# Fitting a nanobody to a charged surface of helices and loops

A surface that mixes acidic, basic and nonpolar side chains poses an awkward chemical problem. A binder must cover the nonpolar groups while compensating each charge that it takes away from water. The target here was a response regulator receiver and SARP domain protein from Salisediminibacterium selenitireducens, possibly represented by just one domain. All structures and outcomes below were computed, and none was tested experimentally.

Target sequence: MRVMVVDDEILAISYMKKLVSRISAVTLVLGFDRGETALSYLEKEAVDLILLDIQMPEINGVVMAEKVNRLYPGIAVIFVTANRDCPIDDLETNVVDCLIKPVRFEHLCKTVEKYMSRNSGVR

Starting nanobody sequence: QVQLVESGGGLVQAEGSLRLSCLVSGDISSNSLLGWYRQAPGKQREFVARILYDGGTRYADSVRGRFTISKDNSKKTLYLQMGSLQPEDTAVYYCRLIQYNEYWGQGTQVTVSS

Here is the predicted structure of the unmutated complex.
Amino acid sequence: MRVMVVDDEILAISYMKKLVSRISAVTLVLGFDRGETALSYLEKEAVDLILLDIQMPEINGVVMAEKVNRLYPGIAVIFVTANRDCPIDDLETNVVDCLIKPVRFEHLCKTVEKYMSRNSGVR
Amino acid sequence: QVQLVESGGGLVQAEGSLRLSCLVSGDISSNSLLGWYRQAPGKQREFVARILYDGGTRYADSVRGRFTISKDNSKKTLYLQMGSLQPEDTAVYYCRLIQYNEYWGQGTQVTVSS
Repeated sequence: MRVMVVDDEILAISYMKKLVSRISAVTLVLGFDRGETALSYLEKEAVDLILLDIQMPEINGVVMAEKVNRLYPGIAVIFVTANRDCPIDDLETNVVDCLIKPVRFEHLCKTVEKYMSRNSGVR
Repeated sequence: QVQLVESGGGLVQAEGSLRLSCLVSGDISSNSLLGWYRQAPGKQREFVARILYDGGTRYADSVRGRFTISKDNSKKTLYLQMGSLQPEDTAVYYCRLIQYNEYWGQGTQVTVSS
């Protein structure tokens, strides 16, 4: 499973990459500190899952998730937010879950397992 | 500072049509998402339709084919054309803008009578 971490804070990227790397199903972890460079990467290379910060200077994570859903519908998104108000509506989107900062490893594992269980039933 | 003002709500008969408008006061980013949400009495707010700055649209399954979201960038106005209205569409409809911050309008009531 190839994972992309997008967060405008470098320390948040470092922290999340360390947590994600502990998951045995993960084969690649990439970090981007700008949503637009992450989107440019997706034009050329594929990932399976994006861990996406919401509050970013140039593009809000919700807007980025909507662009990913339109352009790359096979990529799942998990929001990572400092705010307890997660923006997961009852929408048919590629957004699987929302994690509240600071993210605990146990919660990350449960969320990734939920994603993998859903995908094993489809393809 | 951005403000959203909805208009165009009202009472309409089943199978009727209604057009909602949302005027945006302030600048709209090219990395923005405008949308319509609704909340019926006793229910949670639900997604209706969203439009990206470049014009890409998405709809809730319950309104697909009946509702059309659009915008006019020169007028800074978001629209929702609602057709084939049913009593189940009765709700307060909210305009939403997401860019760096999130903004909501105050809502406009739509009532569909049988």

Residues are numbered sequentially along each chain, without an antibody numbering scheme. The target's site included helical residues, notably Glu36, Val62, Val63, Glu66, Lys67 and Arg70, the loop from Gln55 to Asn60, and another loop bearing Asp89, Asp90 and Glu92. The nanobody approached it with its framework and three binding loops, CDR1, CDR2 and CDR3. Every swap was made in the nanobody, and each trial was built on and compared with the current lead, initially the starting design.

## Trial 1: tyrosine in place of Leu52, leucine in place of Gln99, threonine in place of Tyr100

The predicted outcome was a large loss of binding, with no reliable placement on the target. In CDR2, Leu52 had rested against the target's Glu66, Lys67 and Arg70. In CDR3, the Gln99 backbone had hydrogen-bonded to target Asn60, and Tyr100 had covered target Met56 and Pro57. Crowding at 52 or lost coverage at 100 might have been responsible. The starting design remained the current lead.

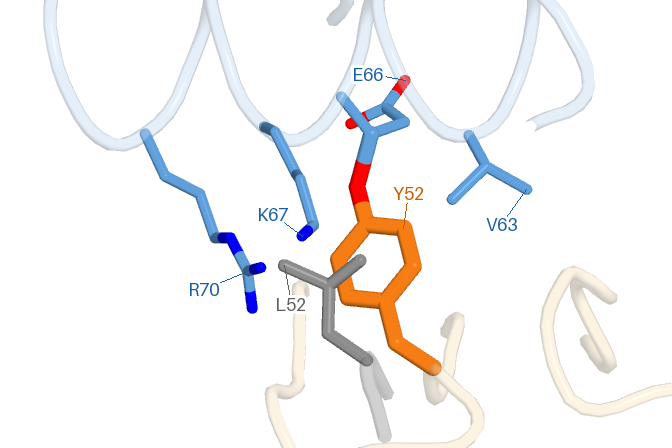
Tyrosine (new, orange) in place of Leu52 (old, gray), with target Val63, Glu66, Lys67 and Arg70 in blue. In every panel, a dashed line is a polar contact in that particular model; the description keeps to bonds found in a majority of the models.

## Trial 2: glutamine in place of Asn31, histidine in place of Arg50, tryptophan in place of Gly56

This variant was predicted to be a stronger hit, and it became the current lead. In CDR2, Trp56 lay against target Arg70, which glycine had only grazed; a broad aromatic ring suits arginine's flat, charged end. His50 replaced a salt bridge to target Glu66 with a hydrogen bond and close packing. In CDR1, however, Gln31 lost asparagine's hydrogen bonds to target Glu36, Lys67 and the Glu58 backbone.

Elsewhere, the binder's Tyr100 and Asn101 engaged target Gln55, while its Leu52 left target Lys67 and Arg70. No swap could take sole credit.

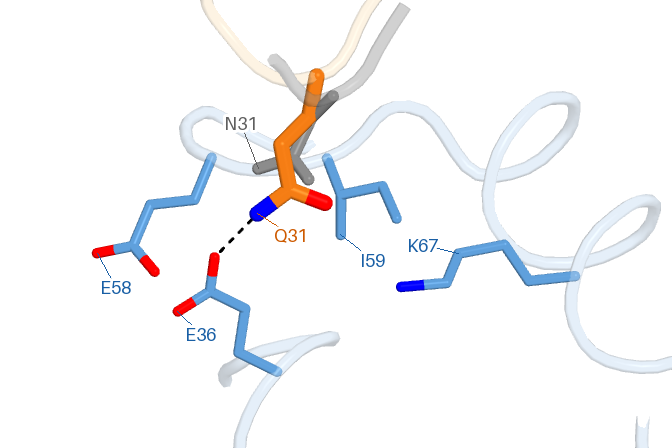
Glutamine in place of Asn31, with target Glu36, Glu58, Ile59 and Lys67.

## Trial 3: phenylalanine in place of Tyr53, asparagine in place of Trp56, arginine in place of Tyr100

These swaps probably brought a large loss in predicted affinity, and the model found no convincing complex. Tyr53 in CDR2 had touched target Val63 and hydrogen-bonded to Lys67, a bond that phenylalanine's side chain cannot make. The other swaps removed the rings covering target Arg70, Met56 and Pro57, so several losses may have compounded.

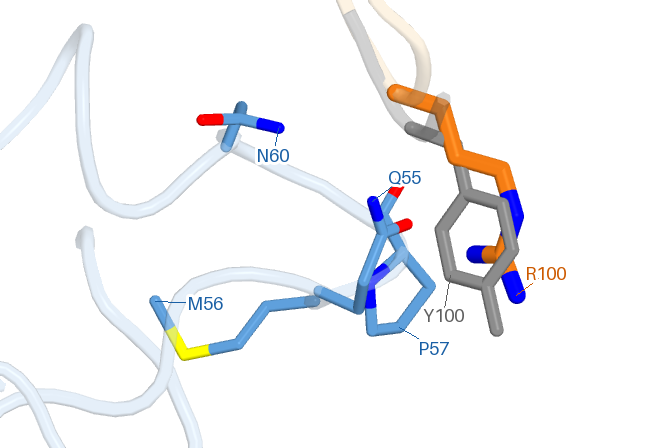
Arginine in place of Tyr100, with target Gln55, Met56, Pro57 and Asn60.

## Trial 4: tyrosine in place of each of His50, Asp54 and Arg58

The variant seemed, by prediction, to bind far less strongly than the current lead, and its position was uncertain. The binder's His50 and Arg58 had held target Glu66, while its Asp54 had paired with target Arg70. Tyrosine can hydrogen-bond, but these bulky, neutral replacements in CDR2 could not preserve the salt bridges.

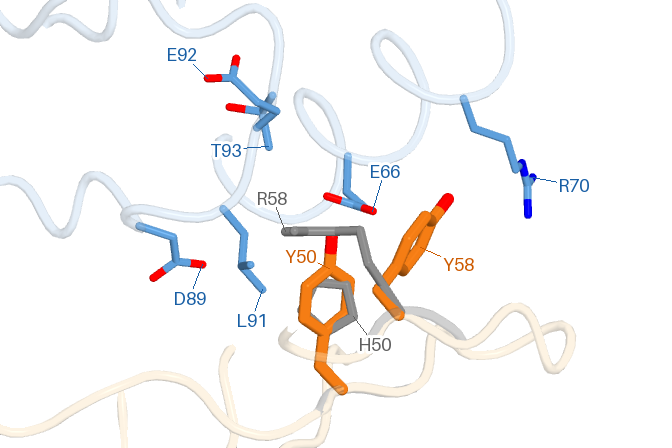
Tyrosines in place of Arg58 and His50, laid onto the earlier pose, with target residues including Glu66, Arg70 and Glu92.

## Trial 5: asparagine in place of Tyr53, leucine in place of both Arg58 and Ile98

With these swaps, the binder ranked far below the current lead in predicted binding and had no dependable orientation. Leu58 could not pair with target Glu66, and Asn53 offered less surface to target Val63. Ile98 in CDR3 had fitted against target Asn60 and Val62; leucine kept its nonpolar character but branched differently. The individual costs could not be separated.

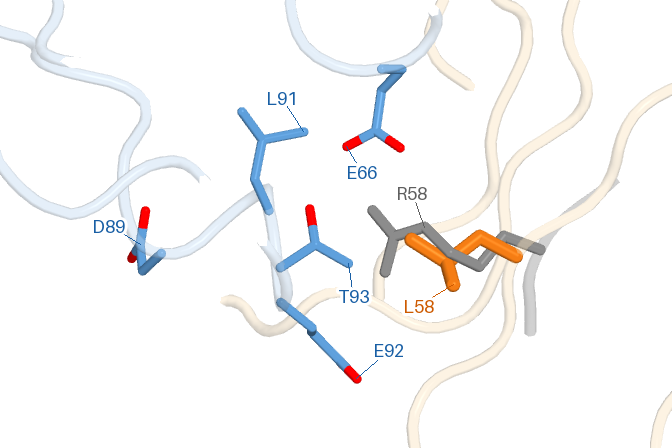
Leucine in place of Arg58, with target Glu66, Asp89, Leu91, Glu92 and Thr93.

## Trial 6: glycine in place of Tyr53, glutamate in place of Arg58, asparagine in place of Arg96

The binder ended up much weaker in the prediction, without a credible bound arrangement. Glycine removed the side chain that had met target Val63 and Lys67. Glutamate put a negative charge where arginine had paired with target Glu66, plausibly turning attraction into repulsion. Arg96 in CDR3, which had only brushed target Pro87, had little direct contact to lose.

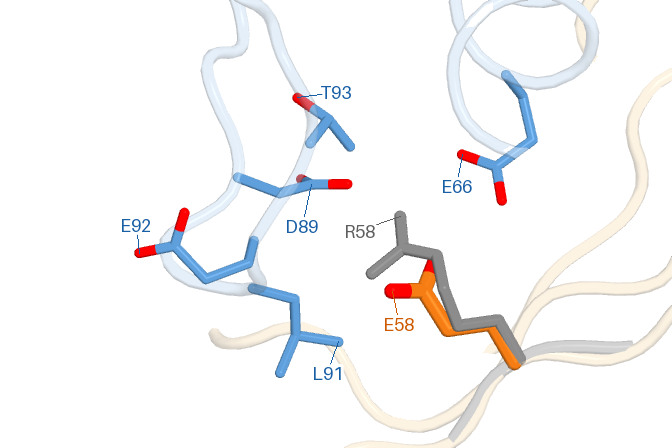
Glutamate in place of Arg58, laid onto the earlier pose, with target residues including Glu66, Asp89 and Glu92.

## Trial 7: serine in place of Glu102

The computed outcome was a gain in binding, and Ser102 was carried forward. Neither side chain at this CDR3 position made lasting contact with the target, although the binder's Leu33 now reached target Val63. Removing a negative charge may have suited a site rich in acidic residues, or the loop may have settled differently. The contacts did not establish the cause.

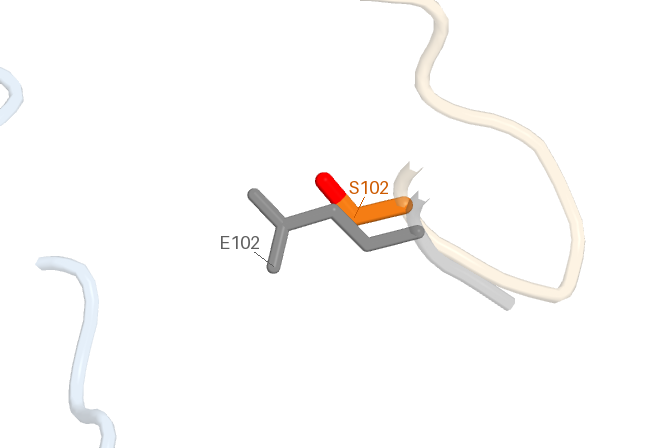
Serine in place of Glu102, with no target residue near enough to be drawn.

## Trial 8: asparagine in place of Tyr100

This was a weaker predicted hit than the current lead. Tyr100 had covered target Gln55, Met56 and Pro57 while its backbone hydrogen-bonded to Gln55 and Asn60. Asparagine only skimmed Gln55 and Asn60. The binder's Asn101 also lost its bond to target Gln55, and its Tyr53 no longer lay against target Val63 and Lys67. The ring apparently helped seat more than its own position.

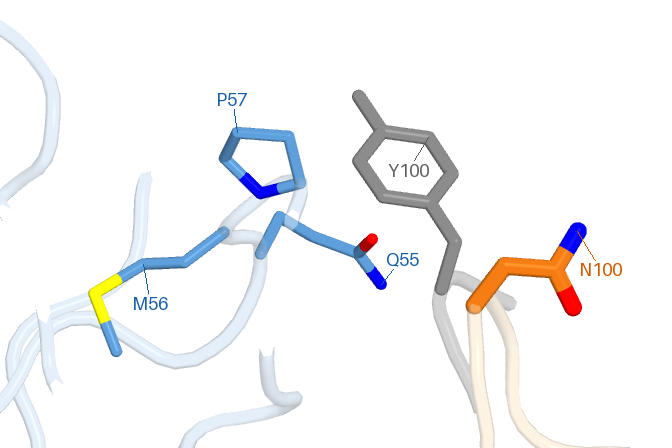
Asparagine in place of Tyr100, with target Gln55, Met56 and Pro57.

## Trial 9: glutamine in place of Trp56

The likely result was a large loss in modelled affinity. Glutamine still touched target Arg70, and the only contact lost was between the binder's Leu33 and target Val63. That small change hardly explained the size of the drop. One inference was that Arg70 was better served by a broad, rigid ring than by a flexible amide.

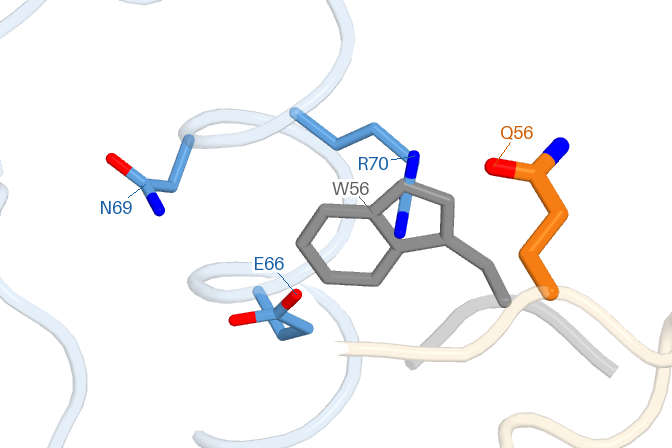
Glutamine in place of Trp56, with target Glu66, Asn69 and Arg70.

## Trial 10: arginine in place of Asp54

The variant appeared in the prediction to bind far less strongly, and it could not be placed reliably. Asp54 had formed a salt bridge with target Arg70. Reversing its charge removed that attraction and presumably set two positive groups against each other. Because this swap stood alone, the loss could be assigned to position 54.

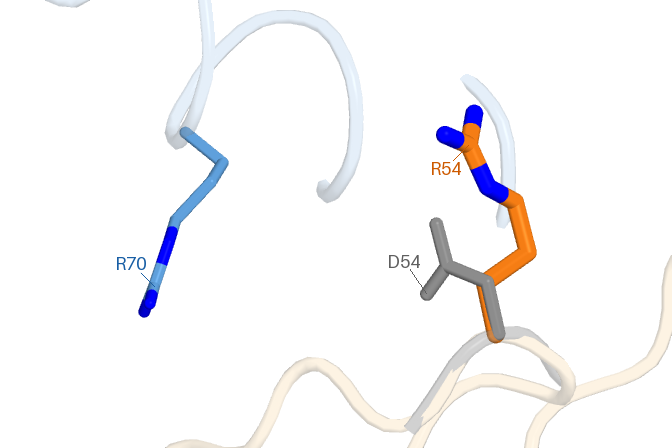
Arginine in place of Asp54, with target Arg70.

## Trial 11: serine in place of Tyr100

With serine, the binder ranked below the current lead in predicted binding. It made only glancing contact with the target loop that tyrosine had held. Again the binder's Asn101 lost target Gln55, and its Tyr53 lost target Val63. Agreement with the asparagine trial suggested that a small polar group could not replace the ring.

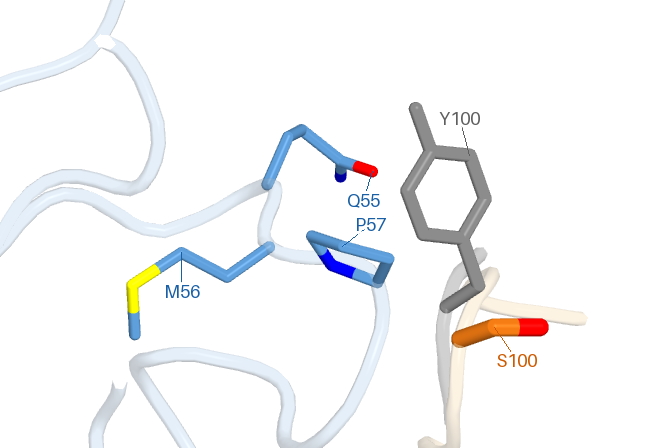
Serine in place of Tyr100, with target Gln55, Met56 and Pro57.

## Trial 12: asparagine in place of Gln31, arginine in place of both His50 and Tyr100

The binder came out far weaker in the prediction. Asn31 recovered its original hydrogen bonds, and Arg50 formed salt bridges with target Glu66 and Asp90. Arg100 touched target Pro57 and bonded to its backbone, but gave up Gln55, Met56 and Asn60. The binder's Leu33 and Tyr53 also left target Val63, and Tyr53 lost its bond to target Lys67. The new polar contacts apparently could not repay these losses.

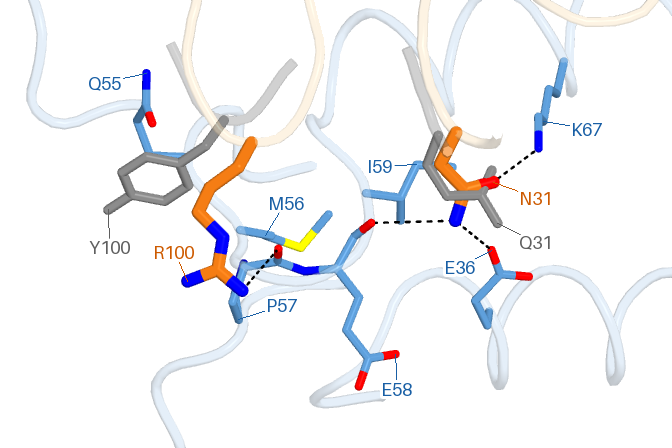
Arginine in place of Tyr100 and asparagine in place of Gln31, with target residues including Glu36, Met56, Pro57 and Lys67.

## Trial 13: phenylalanine in place of Arg96

The predicted outcome was a loss of binding. Neither residue contacted the target consistently, so the effect was probably indirect. The binder's Gln31 gained a hydrogen bond to target Lys67, but its Leu33 and Tyr53 drew away from target Val63. The ring may have altered how CDR3 sat.

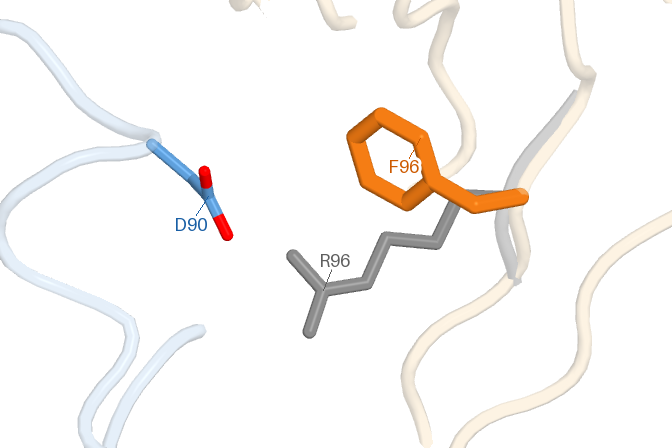
Phenylalanine in place of Arg96, with target Asp90.

## Trial 14: phenylalanine in place of Leu52, lysine in place of Arg58, serine in place of Tyr100

This combination was a far weaker predicted hit. Phe52 kept contact with target Glu66, and Lys58 preserved the salt bridge to it while shifting a hydrogen bond from the target's Leu91 backbone to that of Glu92. Ser100 retained only its backbone bond to target Asn60. The binder's His50 and Asn101 also lost their hydrogen bonds. Serine alone had cost less, suggesting that the CDR2 swaps added to the damage.

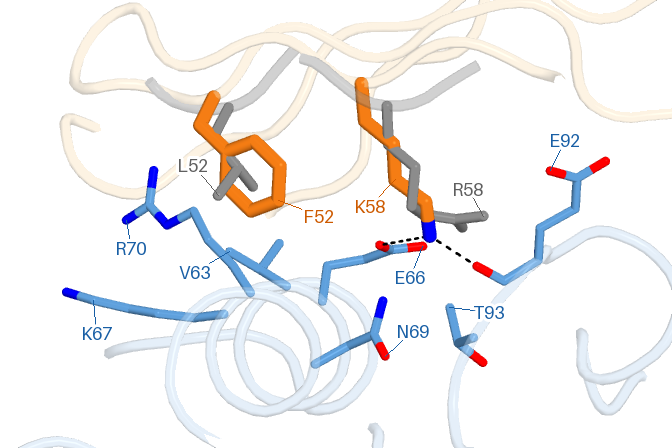
Lysine in place of Arg58 and phenylalanine in place of Leu52, with target residues including Glu66, Arg70 and Glu92.

## Trial 15: asparagine in place of both Gln31 and Tyr59, threonine in place of Arg96

These swaps probably gave a gain in predicted affinity, and all were carried forward. Asn31 again hydrogen-bonded to target Glu36, Lys67 and the Glu58 backbone and rested on Ile59, its shorter amide apparently fitting where glutamine had hovered. Asn59 in CDR2 lightly touched target Glu92, whereas tyrosine had made no lasting contact. Thr96, like arginine, stayed clear.

The framework's Tyr37 and Arg45 engaged target Asp89, the latter through a salt bridge, and Trp56 extended onto target Glu66. Meanwhile, the binder's Tyr53 released target Val63 and Lys67. The gain belonged to the combination.

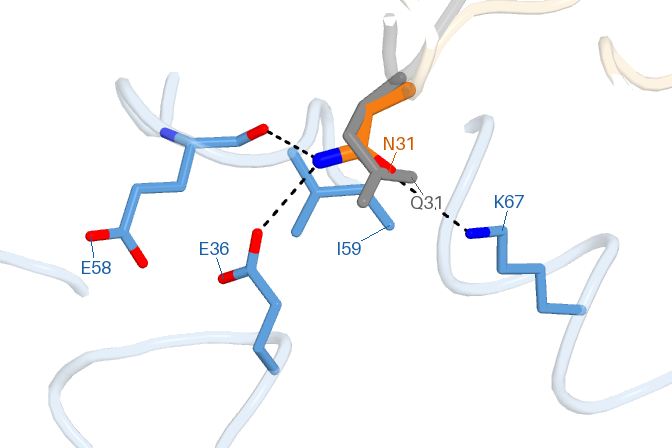
Asparagine in place of Gln31, with target Glu36, Glu58, Ile59 and Lys67.

## Trial 16: leucine in place of Asn31, threonine in place of Ile98, phenylalanine in place of Tyr100

The variant seemed to bind far less strongly in the model, and it shifted on the target. Leu31 kept contact with target Ile59 but could not make the amide's hydrogen bonds. Thr98 kept target Val62 while trading Asn60 and Val63 for Pro87 and Leu91. Phe100 moved from target Met56 and Pro57 to Ile54 and Gln55, and the framework lost target Asp89. New packing elsewhere apparently did not compensate.

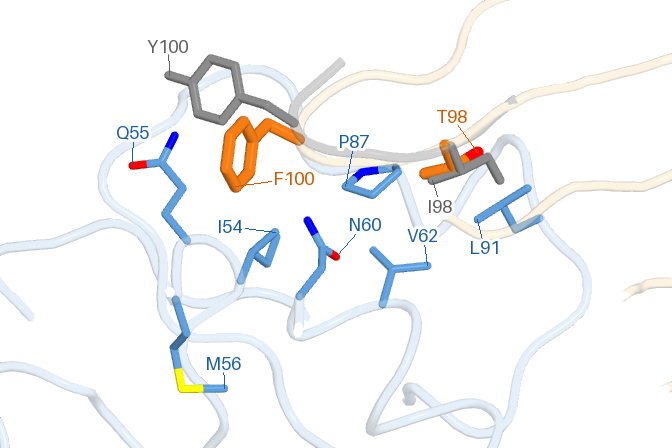
Phenylalanine in place of Tyr100 and threonine in place of Ile98, with the old binder laid onto the new pose and target residues including Ile54, Gln55, Val62 and Leu91.

## The resulting design

The best design came from trial 15. It had a confidently modelled interface and was predicted to bind far better than the start. It carried His50, Trp56, Asn59, Thr96 and Ser102, with position 31 back at its original asparagine.

Final nanobody sequence: QVQLVESGGGLVQAEGSLRLSCLVSGDISSNSLLGWYRQAPGKQREFVAHILYDGWTRNADSVRGRFTISKDNSKKTLYLQMGSLQPEDTAVYYCTLIQYNSYWGQGTQVTVSS

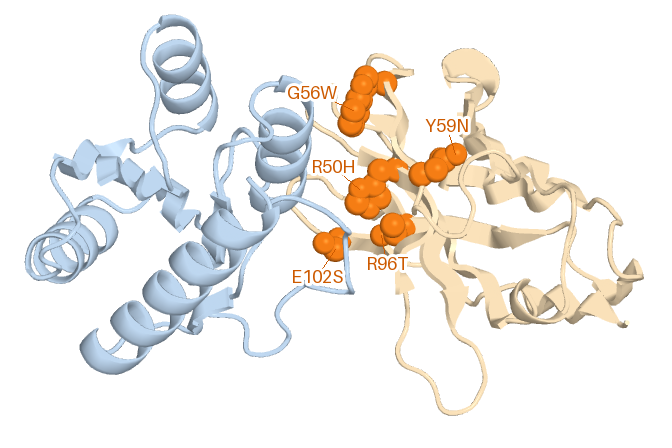
The whole final complex, with the target in pale blue, the binder in pale orange and the side chains that differ from the start as orange spheres.

## What this target wants from a binder

The predictions favored a negative charge at binder position 54 and a broad aromatic ring at 56, both facing target Arg70, and a large ring at 100 over target Met56 and Pro57. Aspartate, tryptophan and tyrosine filled these roles, and single swaps supported each.

With support only from combined swaps, they also favored His50 and positively charged Arg58 beside target Glu66, a short amide at 31 between target Glu36 and Lys67, and nonpolar Ile98 against target Val62 and Val63. Framework Tyr37 and Arg45 extended the interface to target Asp89. Away from direct contact, serine was preferred to glutamate at 102.

The predictions argued against a positive charge at 54, smaller polar replacements for the rings at 56 and 100, and phenylalanine at 96.